The antibody Fv covered a mostly helical surface of a putative transcriptional regulator, where a hydrophobic patch lay among charged side chains and ran into a short loop. Every structure and binding outcome described here was computed, and none was measured.

Target sequence: MGSYFVYDQIKKEELIRSLTDQLTVLRTKAEVSQEQLALVIGISRQTYSTIETKKKQMSWQIYMALILYFNSNEKTKKLLHTIVEVPDGIKD

Starting Fv: VH: EVQLVESGGGVVQPGGSLRLSCVASGFTVSDARMNWVRQAPGKGLEWVAFVRYDVSQKYYAESVRGRFTISRDDSKNTVFLQMDSLRPEDTAIYYCAKLEIGLPGDHIILAFEHWGQGTLVTVSS VL: QSALTQPASVSGSPGQSITISCTGTTSDVEYLDYLSWYQQHPGKAPKAIIFDVTQRLSGISNRFSGSKFGNTASLTISGLQAEDEADYYCAAVYNNYKTLFGGGTKVTVL

Predicted complex (target, then binder):
Amino acid sequence: MGSYFVYDQIKKEELIRSLTDQLTVLRTKAEVSQEQLALVIGISRQTYSTIETKKKQMSWQIYMALILYFNSNEKTKKLLHTIVEVPDGIKD
Amino acid sequence: EVQLVESGGGVVQPGGSLRLSCVASGFTVSDARMNWVRQAPGKGLEWVAFVRYDVSQKYYAESVRGRFTISRDDSKNTVFLQMDSLRPEDTAIYYCAKLEIGLPGDHIILAFEHWGQGTLVTVSS
Amino acid sequence: QSALTQPASVSGSPGQSITISCTGTTSDVEYLDYLSWYQQHPGKAPKAIIFDVTQRLSGISNRFSGSKFGNTASLTISGLQAEDEADYYCAAVYNNYKTLFGGGTKVTVL
Repeated sequence: MGSYFVYDQIKKEELIRSLTDQLTVLRTKAEVSQEQLALVIGISRQTYSTIETKKKQMSWQIYMALILYFNSNEKTKKLLHTIVEVPDGIKD
Repeated sequence: EVQLVESGGGVVQPGGSLRLSCVASGFTVSDARMNWVRQAPGKGLEWVAFVRYDVSQKYYAESVRGRFTISRDDSKNTVFLQMDSLRPEDTAIYYCAKLEIGLPGDHIILAFEHWGQGTLVTVSS
Repeated sequence: QSALTQPASVSGSPGQSITISCTGTTSDVEYLDYLSWYQQHPGKAPKAIIFDVTQRLSGISNRFSGSKFGNTASLTISGLQAEDEADYYCAAVYNNYKTLFGGGTKVTVL
């Protein structure tokens, strides 16, 4: 059995794109603003906005933080697993 | 107006192959979640395959995994279903369908709003 | 046997109400999140009528309503009319856009 969360760059980009396309839906379902979510994951609102509008690709660190947030939030946990490809080892 | 037009159905012997096409208009297939759904004569609907804007995101029903391949040609706005090693139980009308995702109000739309009229595949000796 | 179980048929007289059940029988669908309903007339493609368990799509009569209790969703057709005679399917999207359809229910208007 290999280690969880170990992916080549191509797979990381696929996972990031899958989440990025659904950020607006997930954040809205979580009932938080861009500013609130940016604060939770430790980045500026402006940086978050560039990610959600696809002007800048998120880092793998930001990706993992967002996956953790949405998977830990009962309002979004089931939706995350339905519409986003999540890393192996993440449970609903 | 969104339209989906399937073609490529026909009669084939068991073990044979067919390639179905679904030509889309009114939207860009590379921005959509495209599916094949089949219906055997007198039977219910069965989801077959899914492809998304990123062609690496492809999923298949267990009944067709390893035999069918979904793909698309973005320059022709067309989705394909390559069906290999066909069996009599693959006999069905095959529909191309677009899965909608949206957030109307407090609710998540996640439903097949647009369907083609289908193309018939018959697998028989 | 589908993991979404529906009765094979339901009938009613014009003006009455009928209910079609859809029961989730596996862990993938037992909570029936984001469940949708489809109407299919003979020789036609299916038509989406309900999404997210209870919400009607645009242009769908308010005679159609959806509900859920436990692991069973219900489609209720009130004021039954001849054009409601069709096959009805529930469907659930789960686990990275995989989709399951119920086995279907034939509605007959007497």

Residues were numbered sequentially along each chain. At the start, heavy-chain CDR-H2 faced target Glu14, Arg17, Ser18 and Asp21, while CDR-H3 lay against target Val25, Thr28, Leu79 and Ile83. The light chain covered the target stretch from Lys78 to Glu85. Each mutant was made from the best design so far, called the template, and compared with it.

The first mutant was heavy-chain L103F/light-chain Y97E. Leu103 had rested on target Val25 and Thr28, while Tyr97 had hydrogen-bonded to target Gln22 and the backbone of Thr82 and Ile83. Predicted binding was far weaker. No reliable pose emerged, so the cause was uncertain, although a carboxylate beside target Ile83 may have been costly.

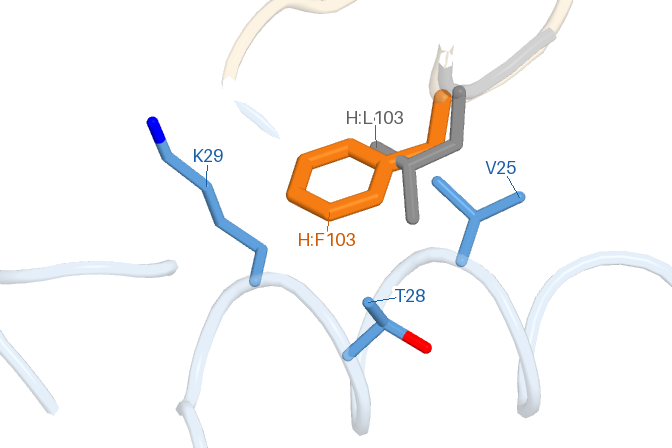
Heavy-chain L103F near target Val25, Thr28 and Lys29, with the old side chain gray, the new one orange and target residues blue. Throughout, dashed lines are the polar contacts of just the one model drawn; the text counts only contacts that most of the models share.

Heavy-chain I108N/light-chain D33R replaced an isoleucine lying against target Leu79 and an aspartate salt-bridged to target Lys78. The result was a large predicted loss, and the binder could not be placed with confidence. Asparagine plausibly suited the hydrophobic contact poorly, and arginine could have repelled the lysine.

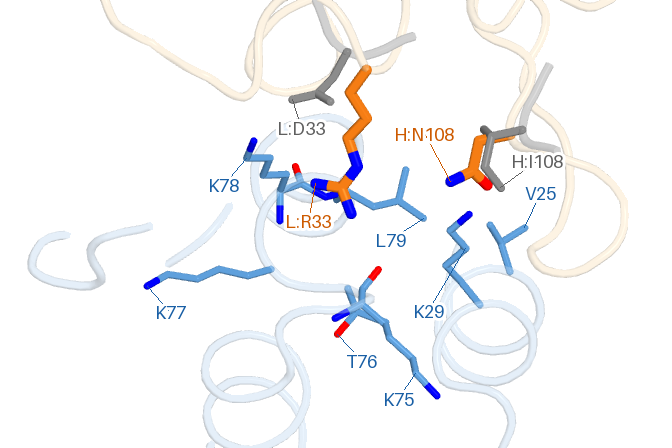
Heavy-chain I108N/light-chain D33R laid onto the template's pose, near target Val25, Lys29, Lys78 and Leu79.

Light-chain Y31W changed a tyrosine that only grazed target Lys78. Predicted binding was essentially unchanged, and the template was kept. Tryptophan made the same marginal contact, suggesting that a larger ring had little to reach at this edge.

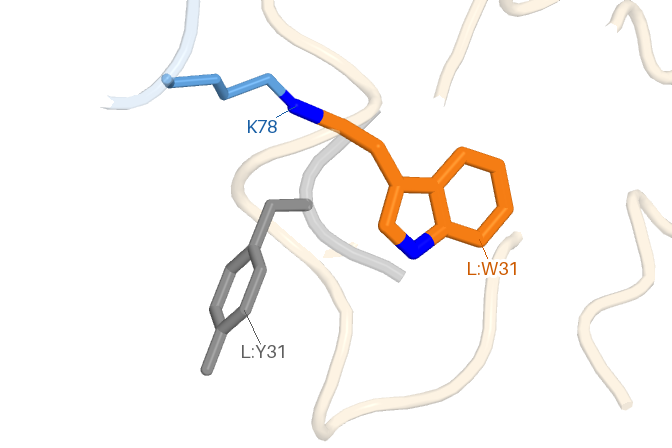
Light-chain Y31W beside target Lys78, with the old binder laid onto the new pose.

In heavy-chain L110F/light-chain N95T, the original leucine had packed against target Ile83, and the asparagine had brushed target His81 and Thr82. This mutant greatly underperformed in silico and gave no dependable pose. The rigid phenyl ring may have crowded a space fitted to leucine, though the two changes were not separated.

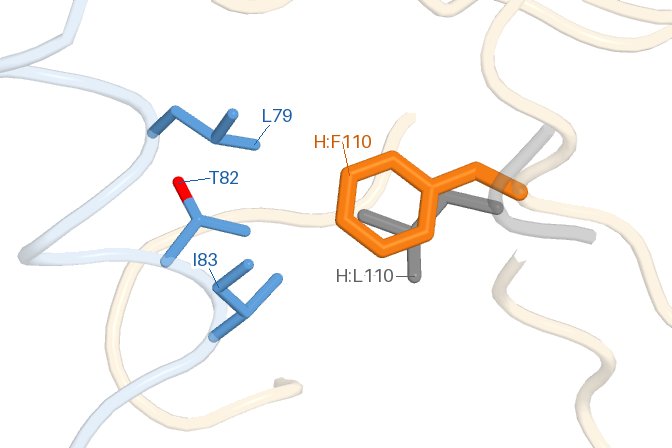
Heavy-chain L110F with target Leu79, Thr82 and Ile83.

Heavy-chain L103F/light-chain Y34F altered the leucine on target Val25 and Thr28, along with a tyrosine that touched target Leu79 and Thr82 and hydrogen-bonded to the Leu79 backbone. Predicted binding was reduced. Heavy-chain Phe103 kept only the Val25 contact. Light-chain Phe34 retained its packing and reached target Lys78, but lacked the hydroxyl for the hydrogen bond. Either missing contact could have mattered.

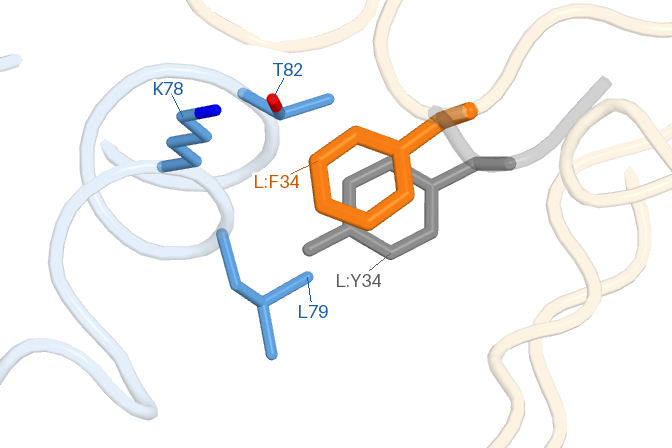
Light-chain Y34F with target Lys78, Leu79 and Thr82.

Heavy-chain R33E reversed the charge of a residue in faint contact with target Gln22. There was no clear predicted gain or loss, so the starting design remained the template. Glutamate found no lasting partner, and contacts elsewhere shifted modestly. The arginine apparently contributed little in this pose.

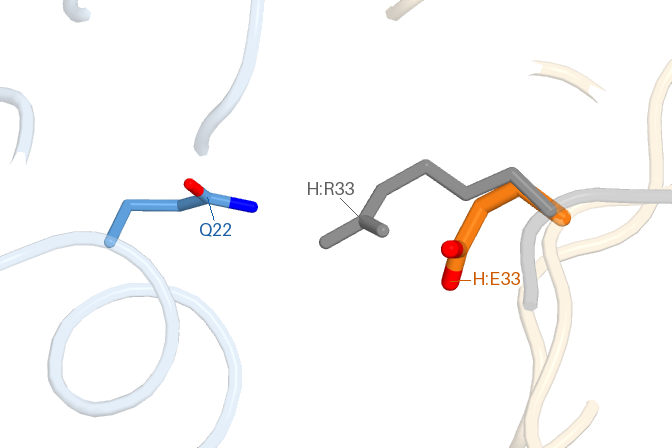
Heavy-chain R33E near target Gln22.

Heavy-chain S56H/I108R replaced a serine against target Glu14 and the isoleucine against target Leu79. Predicted binding fell sharply, with no trustworthy pose. As with asparagine earlier, a polar side chain at heavy-chain position 108 may have spoiled hydrophobic packing, although the bulkier histidine could also have interfered.

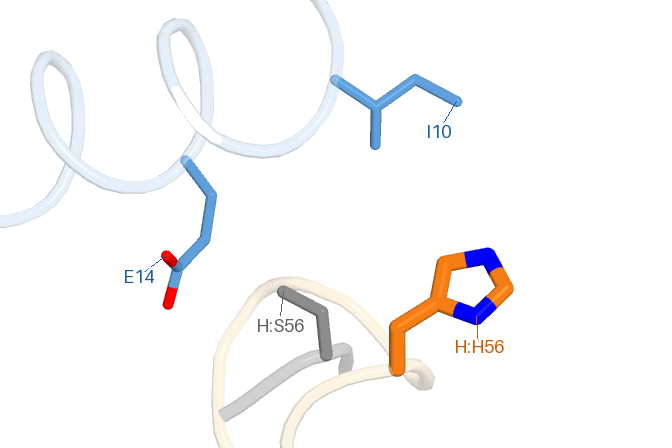
Heavy-chain S56H near target Ile10 and Glu14.

Heavy-chain I101Y/light-chain Y34W enlarged an isoleucine that skimmed target Gln22 and Ile83 and the tyrosine seated on target Leu79 and Thr82. A large predicted loss followed. The binder's placement was uncertain, but both larger rings could have crowded the target's hydrophobic patch.

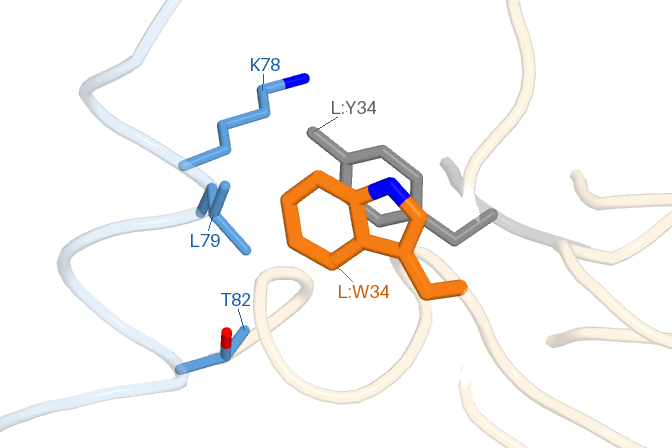
Light-chain Y34W with target Lys78, Leu79 and Thr82.

Next came heavy-chain D54Y/light-chain N96Y. The aspartate had formed a salt bridge with target Arg17, and the asparagine had touched target Glu85 and hydrogen-bonded to the backbone of His81, Thr82 and Glu85. Predicted binding was far stronger, and this mutant became the template. Light-chain Tyr96 lay across target Ile83, Val84 and Glu85, hydrogen-bonding to Glu85 and keeping the backbone bond to Thr82. Heavy-chain Tyr54 had no stable contact, but heavy-chain Asp31 took over the salt bridge, while light-chain Tyr97 lost its hydrogen bonds. Aromatic packing on the target loop seemed a likely contributor, though neither change was tested alone.

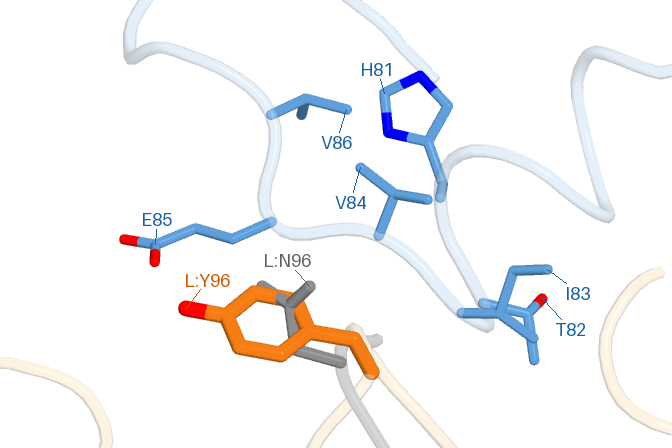
Light-chain N96Y along target His81 through Val86.

Heavy-chain Y53F/light-chain Y96N changed a tyrosine that touched target Arg17 and Ser18 and hydrogen-bonded to Asp21, together with the tyrosine newly placed on the target loop. The mutant underperformed in silico by a wide margin. Heavy-chain Phe53 touched Asp21 without the hydrogen bond, light-chain Asn96 lacked the packing on target Ile83 and the bond to Glu85, and the heavy-chain Asp31 salt bridge disappeared. Losses on both chains probably contributed.

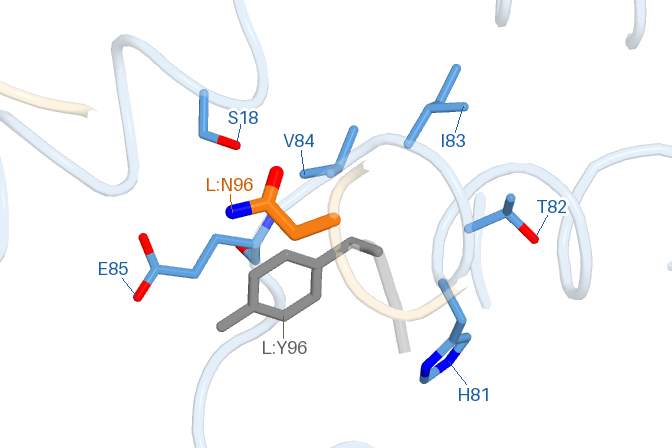
Light-chain Y96N with target Ser18 and His81 through Glu85.

Heavy-chain V55H/I108E replaced a valine with no persistent contact and the isoleucine now lying against target Lys29 and Leu79. Predicted binding was greatly reduced, and no convincing pose was found. Any attraction between glutamate and the lysine apparently did not compensate, again consistent with a need for nonpolar packing there.

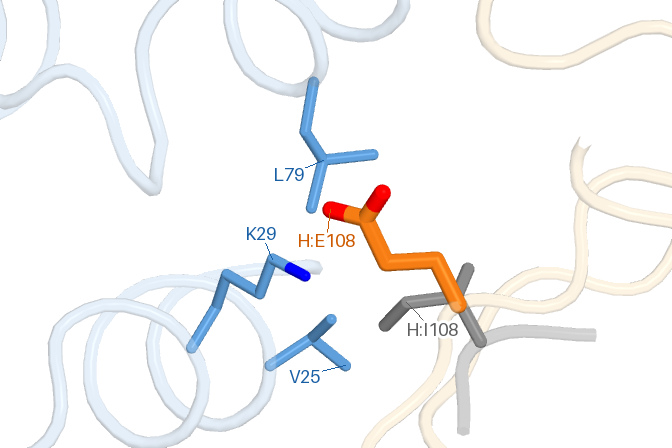
Heavy-chain I108E near target Val25, Lys29 and Leu79.

In heavy-chain Y54E/Q57M, the tyrosine had lacked a regular partner, and the glutamine had hydrogen-bonded to target Glu85. This mutant outperformed the template in silico, and both changes were carried forward. Heavy-chain Met57 packed against target Glu14 and Glu85, the backbones of heavy-chain Glu54 and Val55 hydrogen-bonded to Glu14, and Val55 reached target Ile10. The pair seemed to seat CDR-H2 more closely on the helix, with flexible methionine fitting along the carbon portions of the target glutamates.

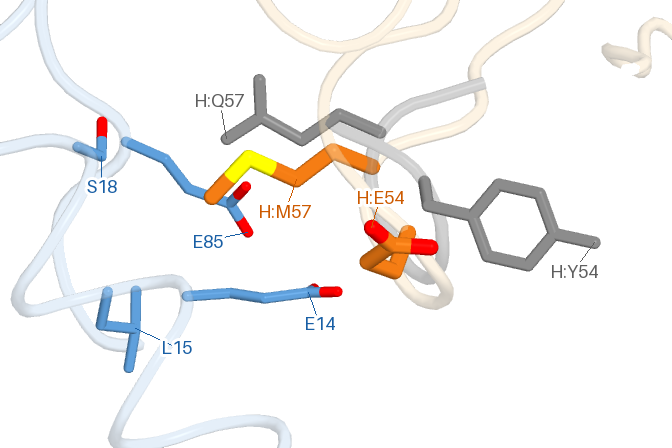
Heavy-chain Y54E/Q57M with target Glu14, Leu15, Ser18 and Glu85.

Light-chain Y31L changed the tyrosine at the fringe of target Lys78. Predicted binding stayed about the same, and the change was not kept. Leucine made no consistent contact, while light-chain Glu30 settled against the lysine. Together with the tryptophan result, this suggested a tolerant position.

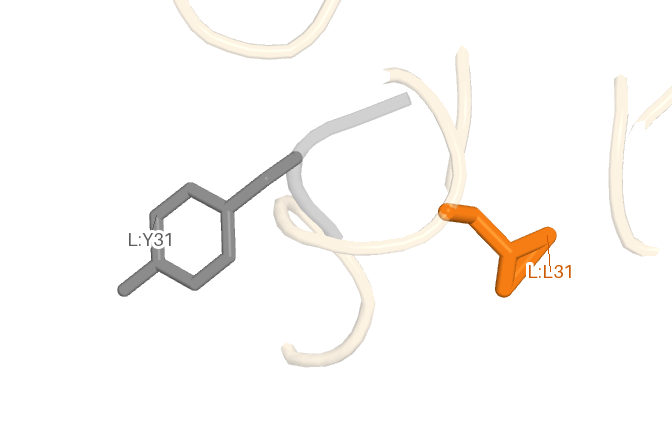
Light-chain Y31L, with the old binder laid onto the new pose and no target residue near enough to draw.

Heavy-chain S56T added a methyl group to a serine that hydrogen-bonded to target Lys11 and Glu14 and leaned on Lys11. Predicted binding improved, making this the new template. Threonine kept the bonds to Glu14 and packed against both residues, though the bond to Lys11 was lost. Heavy-chain Glu54 gained a salt bridge with target Arg17, despite approaching the like-charged Glu14. The methyl group probably added packing and steadied the loop while the hydroxyl stayed in use.

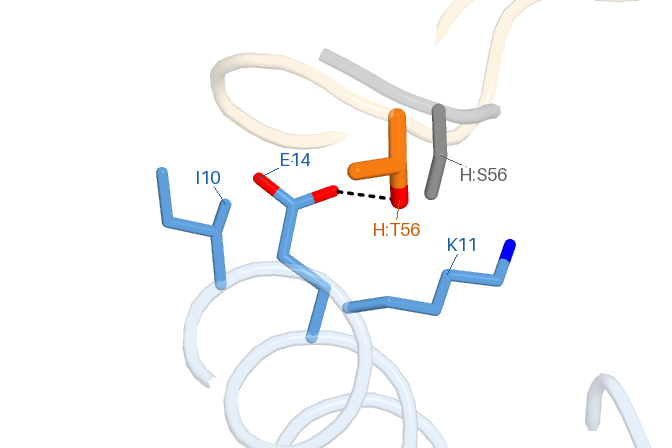
Heavy-chain S56T with target Ile10, Lys11 and Glu14.

Light-chain N95E/Y97F altered an asparagine that just reached target His81 and a tyrosine that no longer held a steady contact. The predicted loss was large. Light-chain Glu95 remained peripheral, and Phe97 gained packing on target Ile83 and a backbone bond to Thr82. However, heavy-chain Asp31 lost target Arg17, and heavy-chain Arg33 lost a hydrogen bond to the Ile83 backbone. The local contacts did not explain the outcome, which may have reflected a wider shift in the pose.

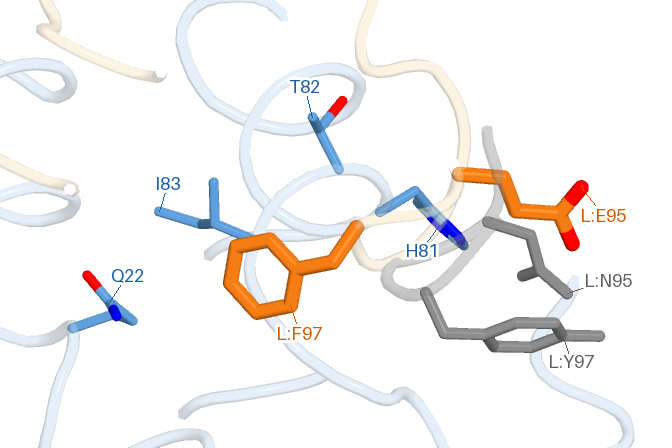
Light-chain N95E/Y97F with target Gln22, His81, Thr82 and Ile83.

Heavy-chain L103F/H107Y replaced the leucine on target Val25 and Thr28 and a histidine that grazed target Lys29. Predicted binding was weaker. The phenylalanine touched target Gln22 and Val25 but left Thr28, the tyrosine found no firm contact, and other heavy-chain contacts rearranged. Leucine's branched shape seemed the better fit, although L103F had always come with another change.

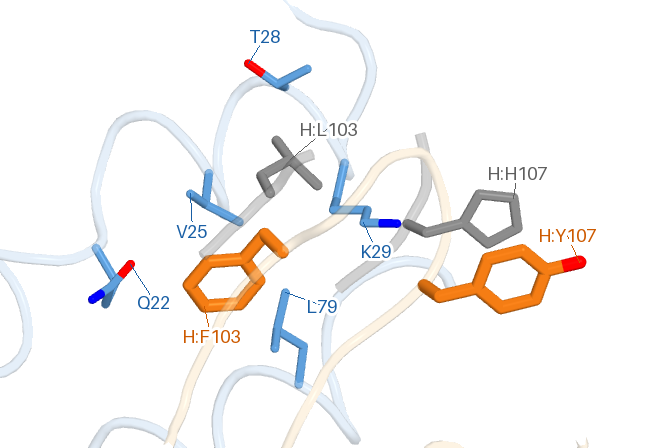
Heavy-chain L103F/H107Y with target Gln22, Val25, Thr28, Lys29 and Leu79.

Heavy-chain Y53F/light-chain Y97F removed two hydroxyls. Heavy-chain Tyr53 had lain across target Glu14, Arg17 and Ser18, hydrogen-bonding to Asp21 and the Arg17 backbone, whereas light-chain Tyr97 had no sustained contact. Predicted binding was much weaker. Heavy-chain Phe53 kept the packing but lost both bonds, heavy-chain Glu54 lost its salt bridge, and light-chain Phe97 only brushed target Glu85. The missing hydrogen bonds offered a plausible cause, but Y97F had also featured in an earlier large predicted loss.

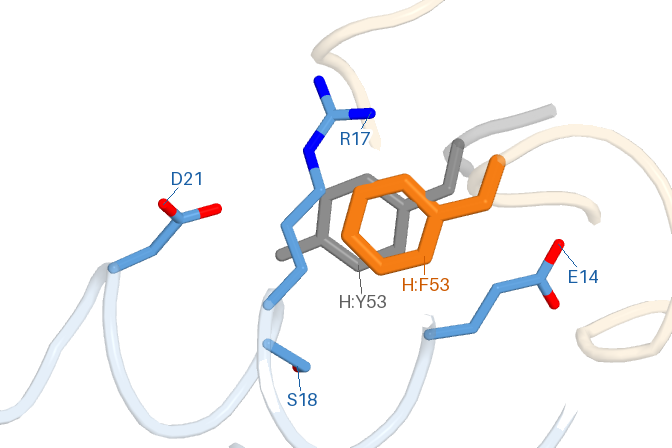
Heavy-chain Y53F with target Glu14, Arg17, Ser18 and Asp21.

The best design overall carried heavy-chain D54E/S56T/Q57M and light-chain N96Y relative to the start. It far outperformed the starting Fv in silico, and its interface was predicted with confidence.

Final Fv: VH: EVQLVESGGGVVQPGGSLRLSCVASGFTVSDARMNWVRQAPGKGLEWVAFVRYEVTMKYYAESVRGRFTISRDDSKNTVFLQMDSLRPEDTAIYYCAKLEIGLPGDHIILAFEHWGQGTLVTVSS VL: QSALTQPASVSGSPGQSITISCTGTTSDVEYLDYLSWYQQHPGKAPKAIIFDVTQRLSGISNRFSGSKFGNTASLTISGLQAEDEADYYCAAVYNYYKTLFGGGTKVTVL

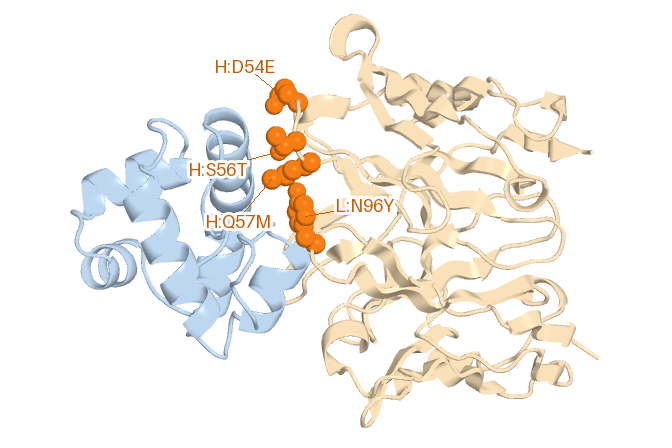
The whole final complex, with the target pale blue, the binder pale orange and the side chains that differed from the start as orange spheres.

The predictions favored a binder that held both the target's Ile10 to Asp21 helix and its Ile83 to Glu85 stretch. On the helix, they favored heavy-chain side chains combining packing with a hydroxyl, namely Tyr53 and Thr56, with flexible Met57 alongside. Only S56T gave a predicted gain as a single change. Heavy-chain Asp31 and Glu54 complemented target Arg17, heavy-chain Arg52 paired with target Asp21, and light-chain Asp33 paired with target Lys78. Across target Ile83 to Glu85, the preferred designs placed the aromatic ring of light-chain Tyr96.

Between these sites, the predictions favored keeping aliphatic side chains at heavy-chain positions 101, 103, 108 and 110, and tyrosine at light-chain position 34. They argued against larger rings on that patch, polar or charged residues at heavy-chain position 108, a positive charge facing target Lys78, and replacing heavy-chain Tyr53 or light-chain Tyr97, although each of these cautions came from paired changes.